A binder for this site has to satisfy two kinds of chemistry within a small area. The target, a Secretin/TonB short N-terminal domain-containing protein from Gluconobacter, offers a strand with backbone groups available for hydrogen bonding and nonpolar side chains on and around it. Just past that strand comes a run of acidic residues, which are costly to take out of water unless they find polar partners. The binder here is a nanobody of 125 residues.

Target sequence: MLRIETKALAAAVAELARKTKCPVLVDEELLRGGKSIAIAGVYTPREALIRLLGNAELDVVETVQGLAVMPVSYRAAHCMDHAERM

Starting nanobody: QVQLVESGGGSVQAGGSLRLSCAASGYTFSTNATGWFRQAPGKEREGVAALIAEIGLAYYADSVKGRFTVSLDNAKNTVYLQMNSLKPEDTALYYCAAGSGGLVRLRSADSYDYWGQGTQVTVSA

Predicted complex (target, then binder):
Amino acid sequence: MLRIETKALAAAVAELARKTKCPVLVDEELLRGGKSIAIAGVYTPREALIRLLGNAELDVVETVQGLAVMPVSYRAAHCMDHAERM
Amino acid sequence: QVQLVESGGGSVQAGGSLRLSCAASGYTFSTNATGWFRQAPGKEREGVAALIAEIGLAYYADSVKGRFTVSLDNAKNTVYLQMNSLKPEDTALYYCAAGSGGLVRLRSADSYDYWGQGTQVTVSA
């Protein structure tokens, strides 16, 4: 059972990582000025993070180290899917 | 033990370019986040770039966007910071940093446990 109240988005993400023991990798600029929605329930760390972000502009990607948060527009700026440099 | 060694610093005139290197032992950049930081005299250390090489994701401070590029040579386990269009404001001691678990704020110094000794970059007007 995971419960995180509405708060500054950076604080909510930090609480999530602490409570689930799943690292979250994020450029903190992406979280500036945001507020989380409240969540309560049984979630995987990835599901919980997606709900906390509540933002179609951000994406969550699994890595060996943890959950990475990126803007969806960053992938669009990669010039579709046929660029192989990165 | 994790060891990070920066190199490639030097003196250059404004508008010039430099490429910094960070070679690691005991830490694998391809599966772990890496940050580049800089510190000018009298200022706090600031995050200029971060790389999550596993997914090809890089972040940059606004002050360096479009001028700096981070990359990985996986075979050499070495991360690079290509610095173009250098300005006197870029003068600083540059560090690479390797992270640990928890919330990893990619451009915050307190998210990283391991640091190199730094390499000096000096940009003349």
């Amino acid at each position: 059972m995971l419960r995180i109240e509405t708060k500054a988005l950076a604080a909510a993400v930090a609480e999530l990582a602490r409570k689930t023991k799943c690292p979250v990798l994020v450029d903190e600029e992406l979280l500036r000025g945001g507020k989380s929605i409240a969540i309560a329930g049984v979630y995987t760390p990835r599901e919980a993070l997606i709900r906390l972000l509540g933002n179609a502009e951000l994406d969550v990607v699994e890595t060996v180290q943890g959950l990475a948060v990126m803007p969806v527009s960053y992938r669009a700026a990669h010039c579709m899917d046929h660029a192989e440099r990165m | 033990q994790v060891q990070l060694v920066e190199s490639g610093g030097g003196s250059v005139q404004a508008g010039g370019s430099l490429r910094l290197s960070c070679a690691a032992s005991g830490y694998t950049f391809s599966t772990n986040a890496t940050g580049w930081f800089r510190q000018a005299p009298g200022k706090e250390r600031e995050g200029v770039a971060a790389l999550i090489a596993e997914i090809g994701l890089a972040y940059y401070a606004d002050s360096v966007k479009g001028r700096f590029t981070v990359s990985l040579d996986n075979a050499k386990n070495t991360v690079y910071l290509q610095m173009n269009s250098l300005k006197p404001e870029d003068t600083a001691l540059y560090y690479c940093a390797a992270g640990s678990g928890g919330l990893v704020r990619l451009r915050s110094a307190d998210s990283y446990d391991y640091w190199g000794q730094g390499t000096q970059v000096t940009v003349s007007a």

Residues are numbered sequentially along each chain, not by an antibody scheme. All the structures and outcomes described here are computed, with each model judged at its interface, and none is measured.

In the starting model, the nanobody's CDR3 runs alongside the target strand, pairing backbones with Val24 and Val26 and reaching the acidic Asp27 and Glu28. CDR2 covers the target's Leu25, Val61, Thr63, Val64, Met70 and Tyr74, while CDR1 meets its Val64 and Gln65. Each mutant is made from the best design so far and compared with it, and substitutions always refer to the nanobody.

The first mutant, I55L/S108A, leaves computed binding about the same. In CDR2, leucine rests against the target's Val61 and Thr63 just as isoleucine does. In CDR3, Ala108 lacks serine's hydroxyl but still hydrogen bonds to the target's Glu28, using its backbone. The pair seems to preserve what was already there, and the starting design is kept.

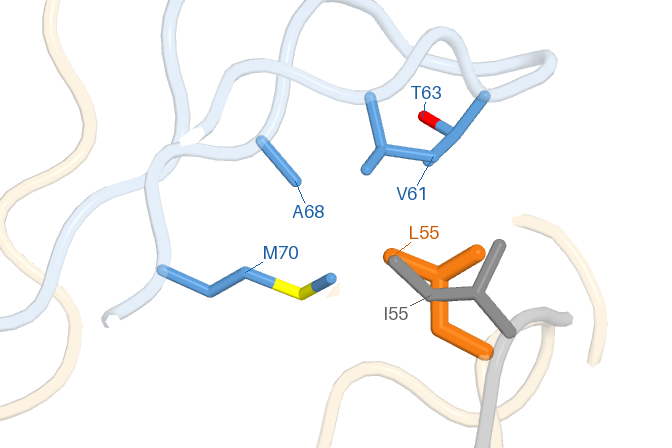
I55L near the target's Val61, Thr63, Ala68 and Met70, with the old side chain in gray, the new one in orange and target residues in blue. Here and below, any dashes link polar atoms that lie close in one sampled model; some don't hold up in repeat predictions, and the text doesn't count them.

G56N, in CDR2, is predicted to strengthen binding. The glycine only grazes the target's Tyr74, and the asparagine has no consistent partner on the target, so contacts do not explain the gain. Replacing a flexible glycine may steady the loop, though that is a guess. This mutant becomes the best design so far.

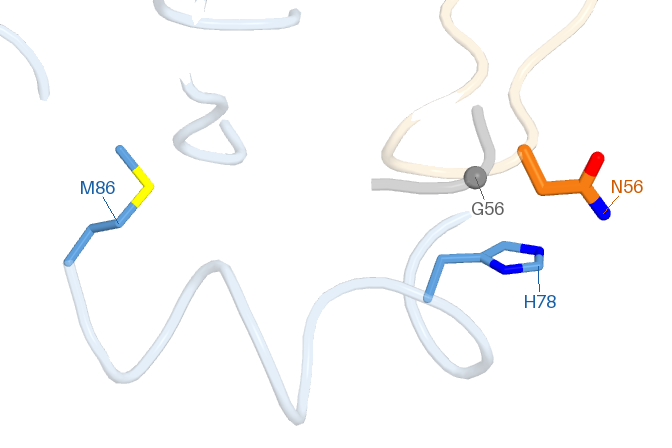
G56N with the target's His78 and Met86.

With T31V/L103F, the modelled interaction gets weaker. In CDR1, Val31 gives up threonine's contact with the target's Val64 and just brushes Gln65. In CDR3, Leu103 lies against the target's Ala14 and Val24, whereas phenylalanine leaves Val24 and spreads over Val13, Ala14, Val26 and Leu31. The ring's wider reach does not rescue the pair, and either substitution could be responsible.

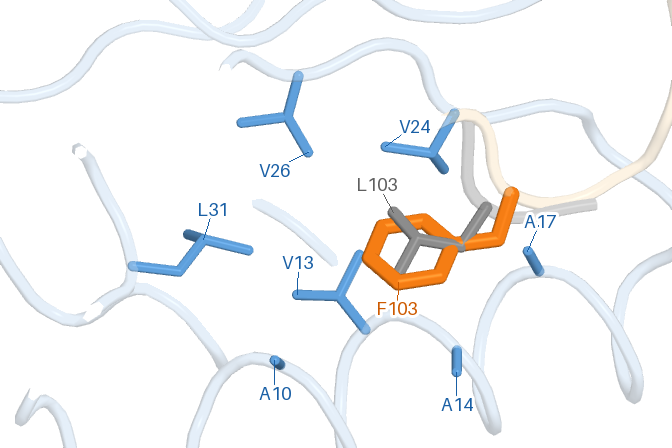
L103F among the target's Ala10, Val13, Ala14, Ala17, Val24, Val26 and Leu31.

L106F is expected to reduce affinity sharply. The CDR3 leucine sits against the target's Leu25, Val26 and Asp27 while its backbone pairs with Val26. With phenylalanine, the complex cannot be modelled reliably, so there are no new contacts to interpret. A rigid ring may be a poor shape for a position so close to the paired backbones.

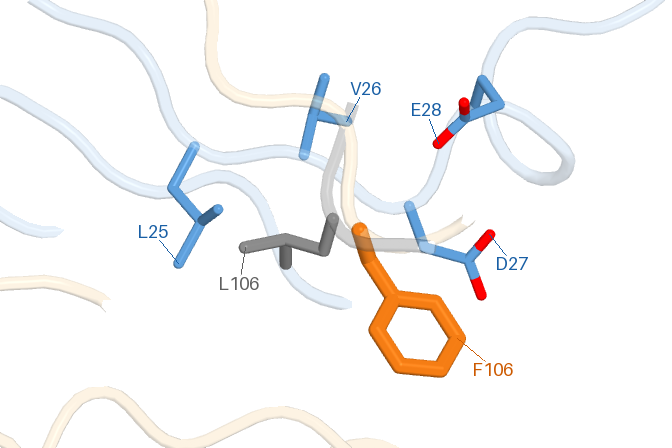
L106F beside the target's Leu25, Val26, Asp27 and Glu28.

Shortening an acid in CDR2 with E54D makes computed binding go down. Like glutamate, aspartate touches the target's Thr63 and Val64 and hydrogen bonds to the Val64 backbone. Nearby nanobody residues even gain contacts with the target's Thr63 and His78. Nothing here accounts for the loss, although a shorter side chain might make the same bond with poorer geometry.

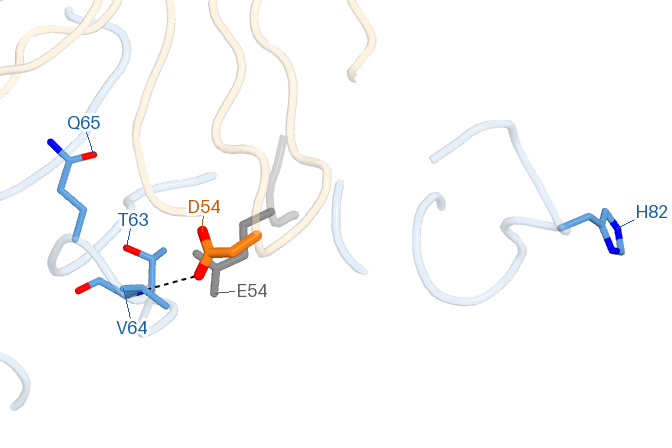
E54D with the target's Thr63, Val64, Gln65 and His82.

Y59K ranks far worse. Tyr59, in CDR2, leans on the target's Asp27 and Tyr74 and hydrogen bonds to the backbone of its Val69. Lysine forms a salt bridge with Asp27 but loses the other two partners, and the nanobody's Leu57 comes away from the target's Met70. An exposed charge pair appears to be poor compensation for a broad aromatic surface.

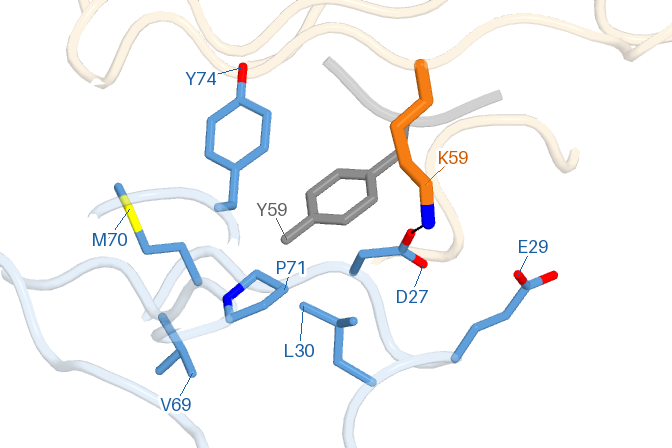
Y59K near the target's Asp27, Glu29, Leu30, Val69, Met70, Pro71 and Tyr74.

The double mutant A33S/V104L is predicted to weaken binding. In CDR1, Ser33 keeps alanine's backbone hydrogen bond to the target's Gln65 and also bonds to it through the side chain. In CDR3, Leu104 retains valine's pairing with the target's Val24 and Val26 and its contact with Leu25, while the nanobody's Leu106 slips off the target's Asp27. Valine generally suits strands better than leucine, which may matter, but the two substitutions cannot be separated.

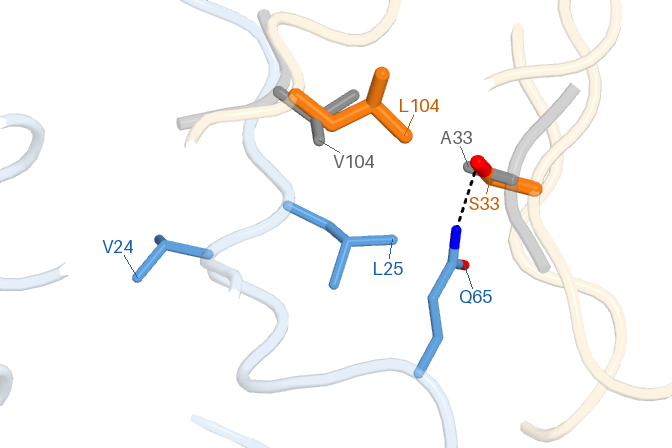
V104L and A33S with the target's Val24, Leu25 and Gln65.

R107Y brings a large drop in computed binding. This CDR3 arginine makes a salt bridge with the target's Asp27 and a backbone hydrogen bond to Glu28. The tyrosine mutant yields no trustworthy arrangement of the two proteins. A plausible reading is that this acidic stretch needs the positive charge, which a neutral ring cannot supply.

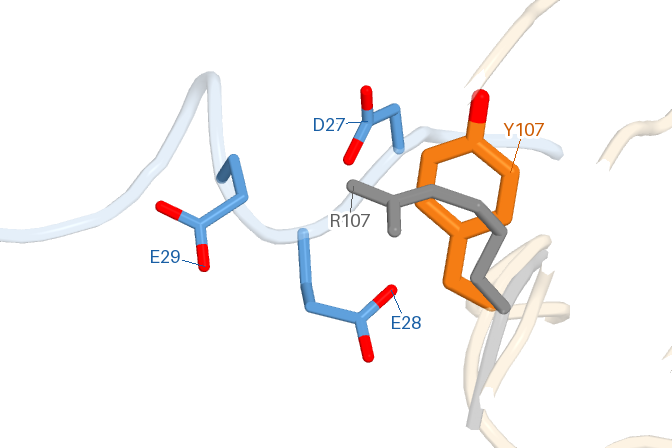
R107Y beside the target's Asp27, Glu28 and Glu29.

For E54D/S100D, the modelled interaction gets much weaker. Asp54 again keeps glutamate's contacts with the target's Thr63 and Val64, and CDR3 position 100 only skims the target's Gln65, whether as serine or aspartate. Since E54D alone costs less, S100D seems to add a penalty of its own. Direct contacts do not show why, but the extra negative charge may be unwelcome near an acidic site.

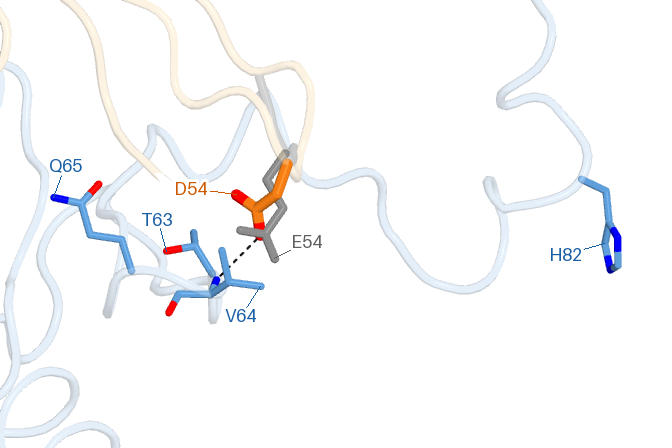
E54D, from E54D/S100D, with the target's Thr63, Val64, Gln65 and His82.

L103R is expected to reduce affinity greatly. Leucine at this CDR3 position covers the target's Ala14 and Val24, and with arginine no dependable model of the complex emerges. Those nonpolar residues offer nothing to balance a charge, which is the likely difficulty.

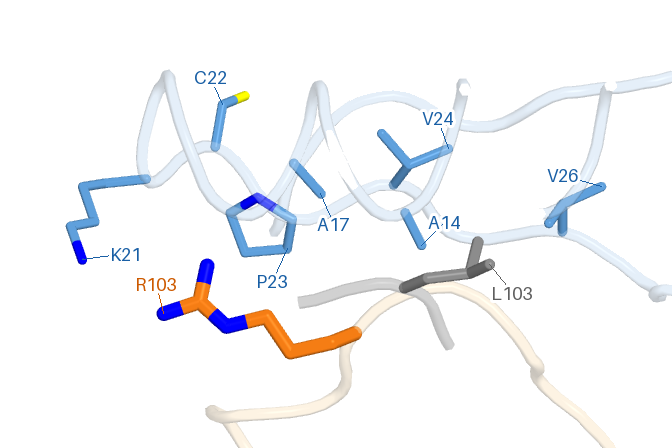
L103R near the target's Ala14, Ala17, Lys21, Cys22, Pro23, Val24 and Val26.

N56G/G102V ranks worse. Position 56 has no stable target contact as either residue. In CDR3, Val102 keeps glycine's backbone pairing with the target's Val24 and adds contact with Ala17 and Lys21. Because this mutant also undoes the favorable G56N, the loss cannot be pinned on the valine.

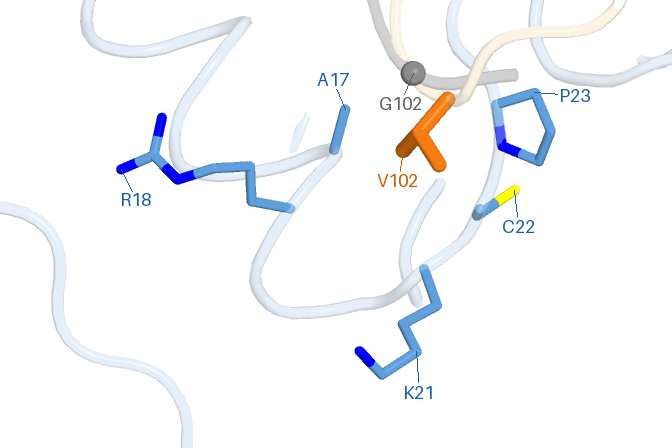
G102V with the target's Ala17, Arg18, Lys21, Cys22 and Pro23.

Computed binding falls steeply with I55L/L106I. Leu55 holds the target's Val61 and Thr63 but loses Met70. Ile106 keeps the pairing with the target's Val26 and gains a backbone bond to Glu28, yet no longer touches Leu25. The nanobody's Ala33 and Tyr59 also lose their hydrogen bonds to the target. I55L was tolerated in an earlier pair, so suspicion falls on isoleucine's branching near the backbone at 106, although that substitution is not tested alone.

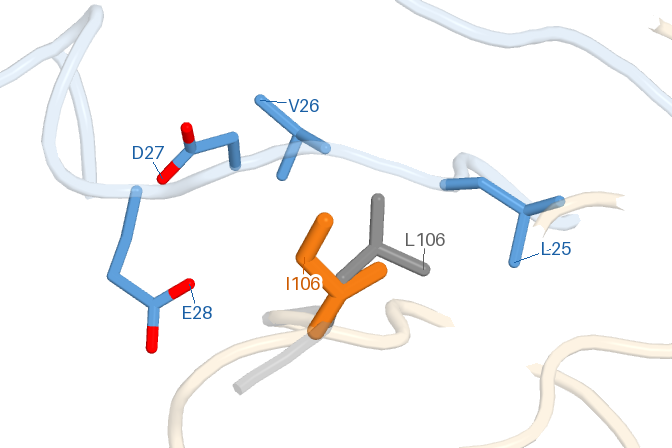
L106I alongside the target's Leu25, Val26, Asp27 and Glu28.

G102N/R105W, both in CDR3, is expected to enhance affinity. Asn102 preserves the pairing with the target's Val24, touches Lys21 and hydrogen bonds to the backbone of Ala17. Arg105 only rests against the target's Glu28, with no salt bridge, whereas tryptophan keeps that contact and extends across Ala10, Val13, Val26 and Leu31. Some contacts with the target's Thr63, Val64 and Gln65 are lost elsewhere.

Covering a nonpolar patch with a large ring and adding a hydrogen bond are both plausible gains, and their shares are unknown. The two substitutions join G56N in the best design so far.

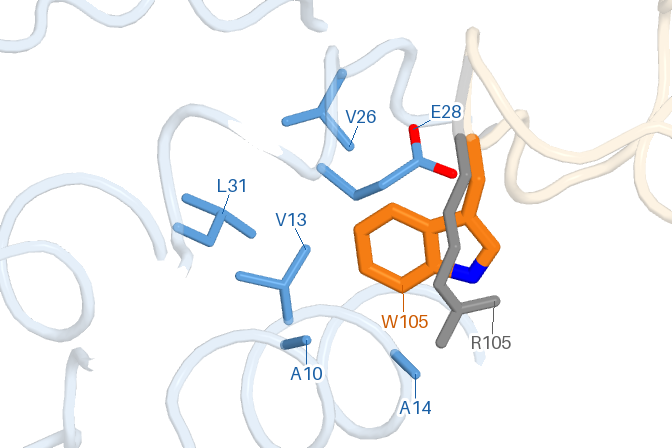
R105W among the target's Ala10, Val13, Ala14, Val26, Glu28 and Leu31.

With L57Y, the modelled interaction gets stronger. The CDR2 leucine touches the target's Met70 and Tyr74. Tyrosine trades Met70 for Pro71 and Asp27, keeps Tyr74 and hydrogen bonds to Asp27. A ring tipped with a hydroxyl seems well matched to a spot where nonpolar surface borders an acid, and Tyr57 is carried forward.

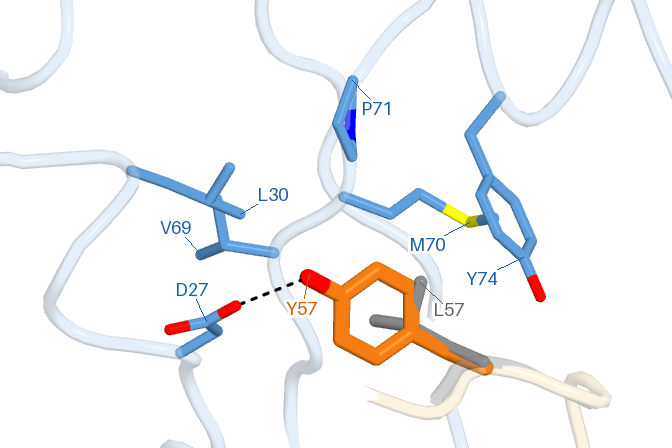
L57Y with the target's Asp27, Leu30, Val69, Met70, Pro71 and Tyr74.

Y57S, at the same position, is predicted to weaken binding. Serine loses tyrosine's contacts with the target's Asp27, Pro71 and Tyr74 and makes only a glancing one with Met70. A hydroxyl alone is apparently not enough without the ring to cover the surface and carry it to the acid.

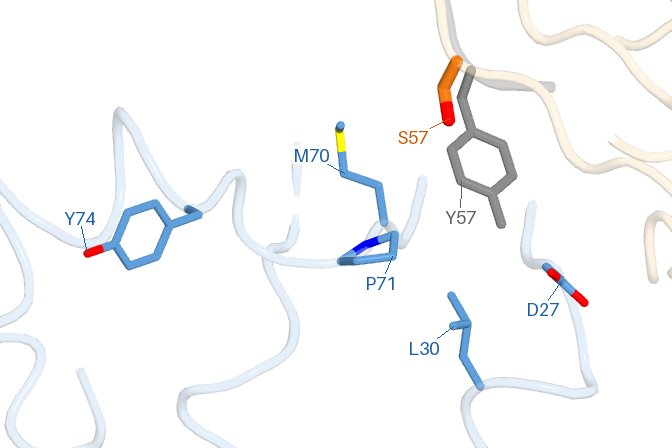
Y57S with the target's Asp27, Leu30, Met70, Pro71 and Tyr74.

Y59K, now made with Tyr57 nearby, again sends computed binding far down. Here Tyr59 rests on the target's Asp27, and lysine hardly reaches it. The nanobody's Arg107 gains a salt bridge with the target's Glu29, which does not make up the difference. Lysine fares badly with or without its own salt bridge, suggesting that the tyrosine's shape matters more here than charge.

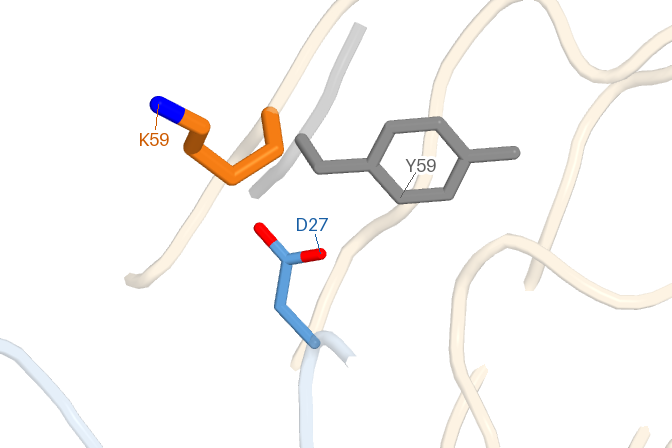
Y59K beside the target's Asp27.

L103I leaves predicted affinity essentially unchanged. Isoleucine keeps leucine's contact with the target's Ala14 and exchanges Val24 for Val13. This patch seems to accept either medium-sized nonpolar side chain, and the best design so far retains leucine.

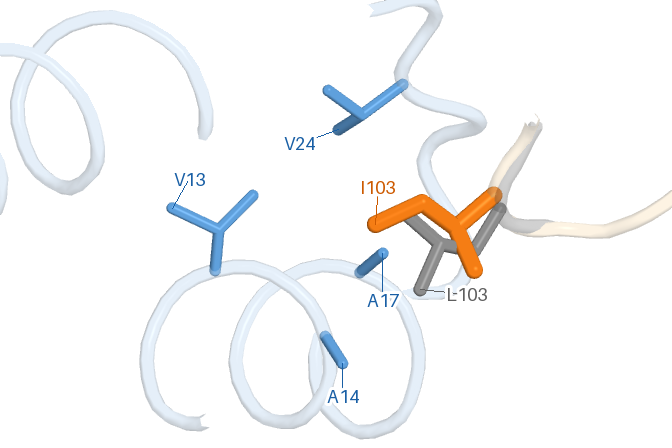
L103I near the target's Val13, Ala14, Ala17 and Val24.

N102Q/V104Y ranks worse. Gln102 still pairs with the target's Val24 but loses asparagine's hydrogen bond to Ala17 and its contact with Lys21. Tyr104 keeps valine's backbone pairing and its contact with the target's Leu25, and adds a hydrogen bond to Gln65. The longer amide may overshoot its partner, or the ring may suit the strand less well, and this mutant cannot tell us which.

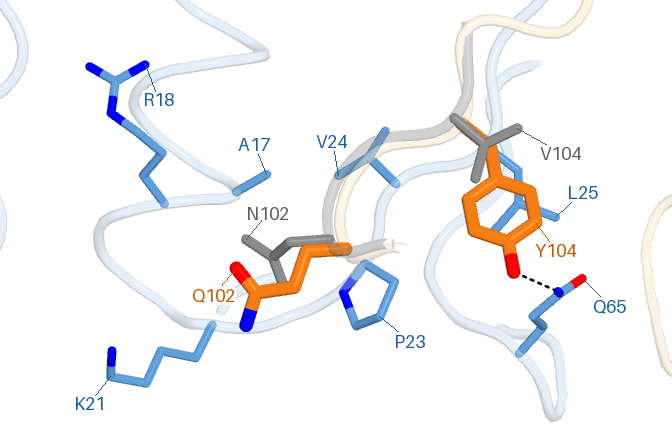
V104Y and N102Q with the target's Ala17, Arg18, Lys21, Pro23, Val24, Leu25 and Gln65.

The best design overall is G56N/L57Y/G102N/R105W. It ranks far better than the start, and its interface is predicted with confidence. In this model the backbone of the nanobody's Asn56 also hydrogen bonds to the target's Tyr74.

Final nanobody: QVQLVESGGGSVQAGGSLRLSCAASGYTFSTNATGWFRQAPGKEREGVAALIAEINYAYYADSVKGRFTVSLDNAKNTVYLQMNSLKPEDTALYYCAAGSGNLVWLRSADSYDYWGQGTQVTVSA

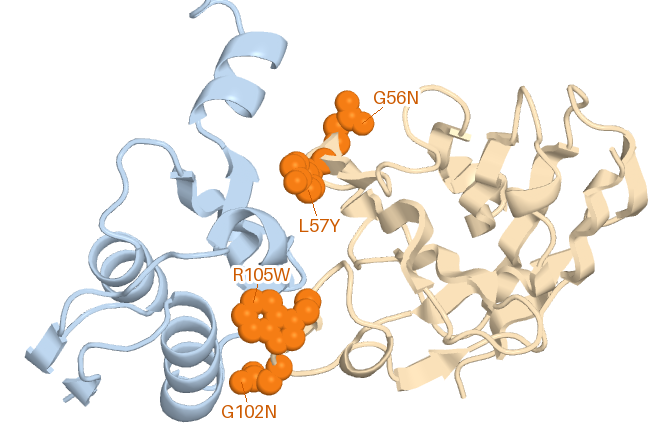
The whole final complex, with the target in pale blue, the nanobody in pale orange and the side chains that differ from the start as orange spheres.

For this target, the predictions favor a CDR3 that pairs with the backbone of Val24 and Val26 through nanobody positions 102, 104 and 106. Valine at 104 and leucine at 106 are the choices to keep, as every mutant replacing them ranks worse. Position 103 suits leucine or isoleucine against the target's Ala14. Tryptophan at 105, covering the target's Ala10, Val13, Val26 and Leu31, is favored together with asparagine at 102, which reaches the backbone of its Ala17.

Around the target's Asp27, the models prefer arginine at nanobody position 107 for the salt bridge and tyrosines at 57 and 59 for their broad surfaces, with a hydrogen bond from 57. Elsewhere in CDR2 they favor glutamate over aspartate at 54, beside the target's Val64, and asparagine over glycine at 56.

The computed results argue against arginine at 103, phenylalanine at 106, tyrosine at 107, lysine at 59, serine at 57 and probably aspartate at 100. Several mutants gain a hydrogen bond or salt bridge and still rank worse, so a new contact looks most promising when it suits the local surface and preserves the fit of the strand and its neighbors.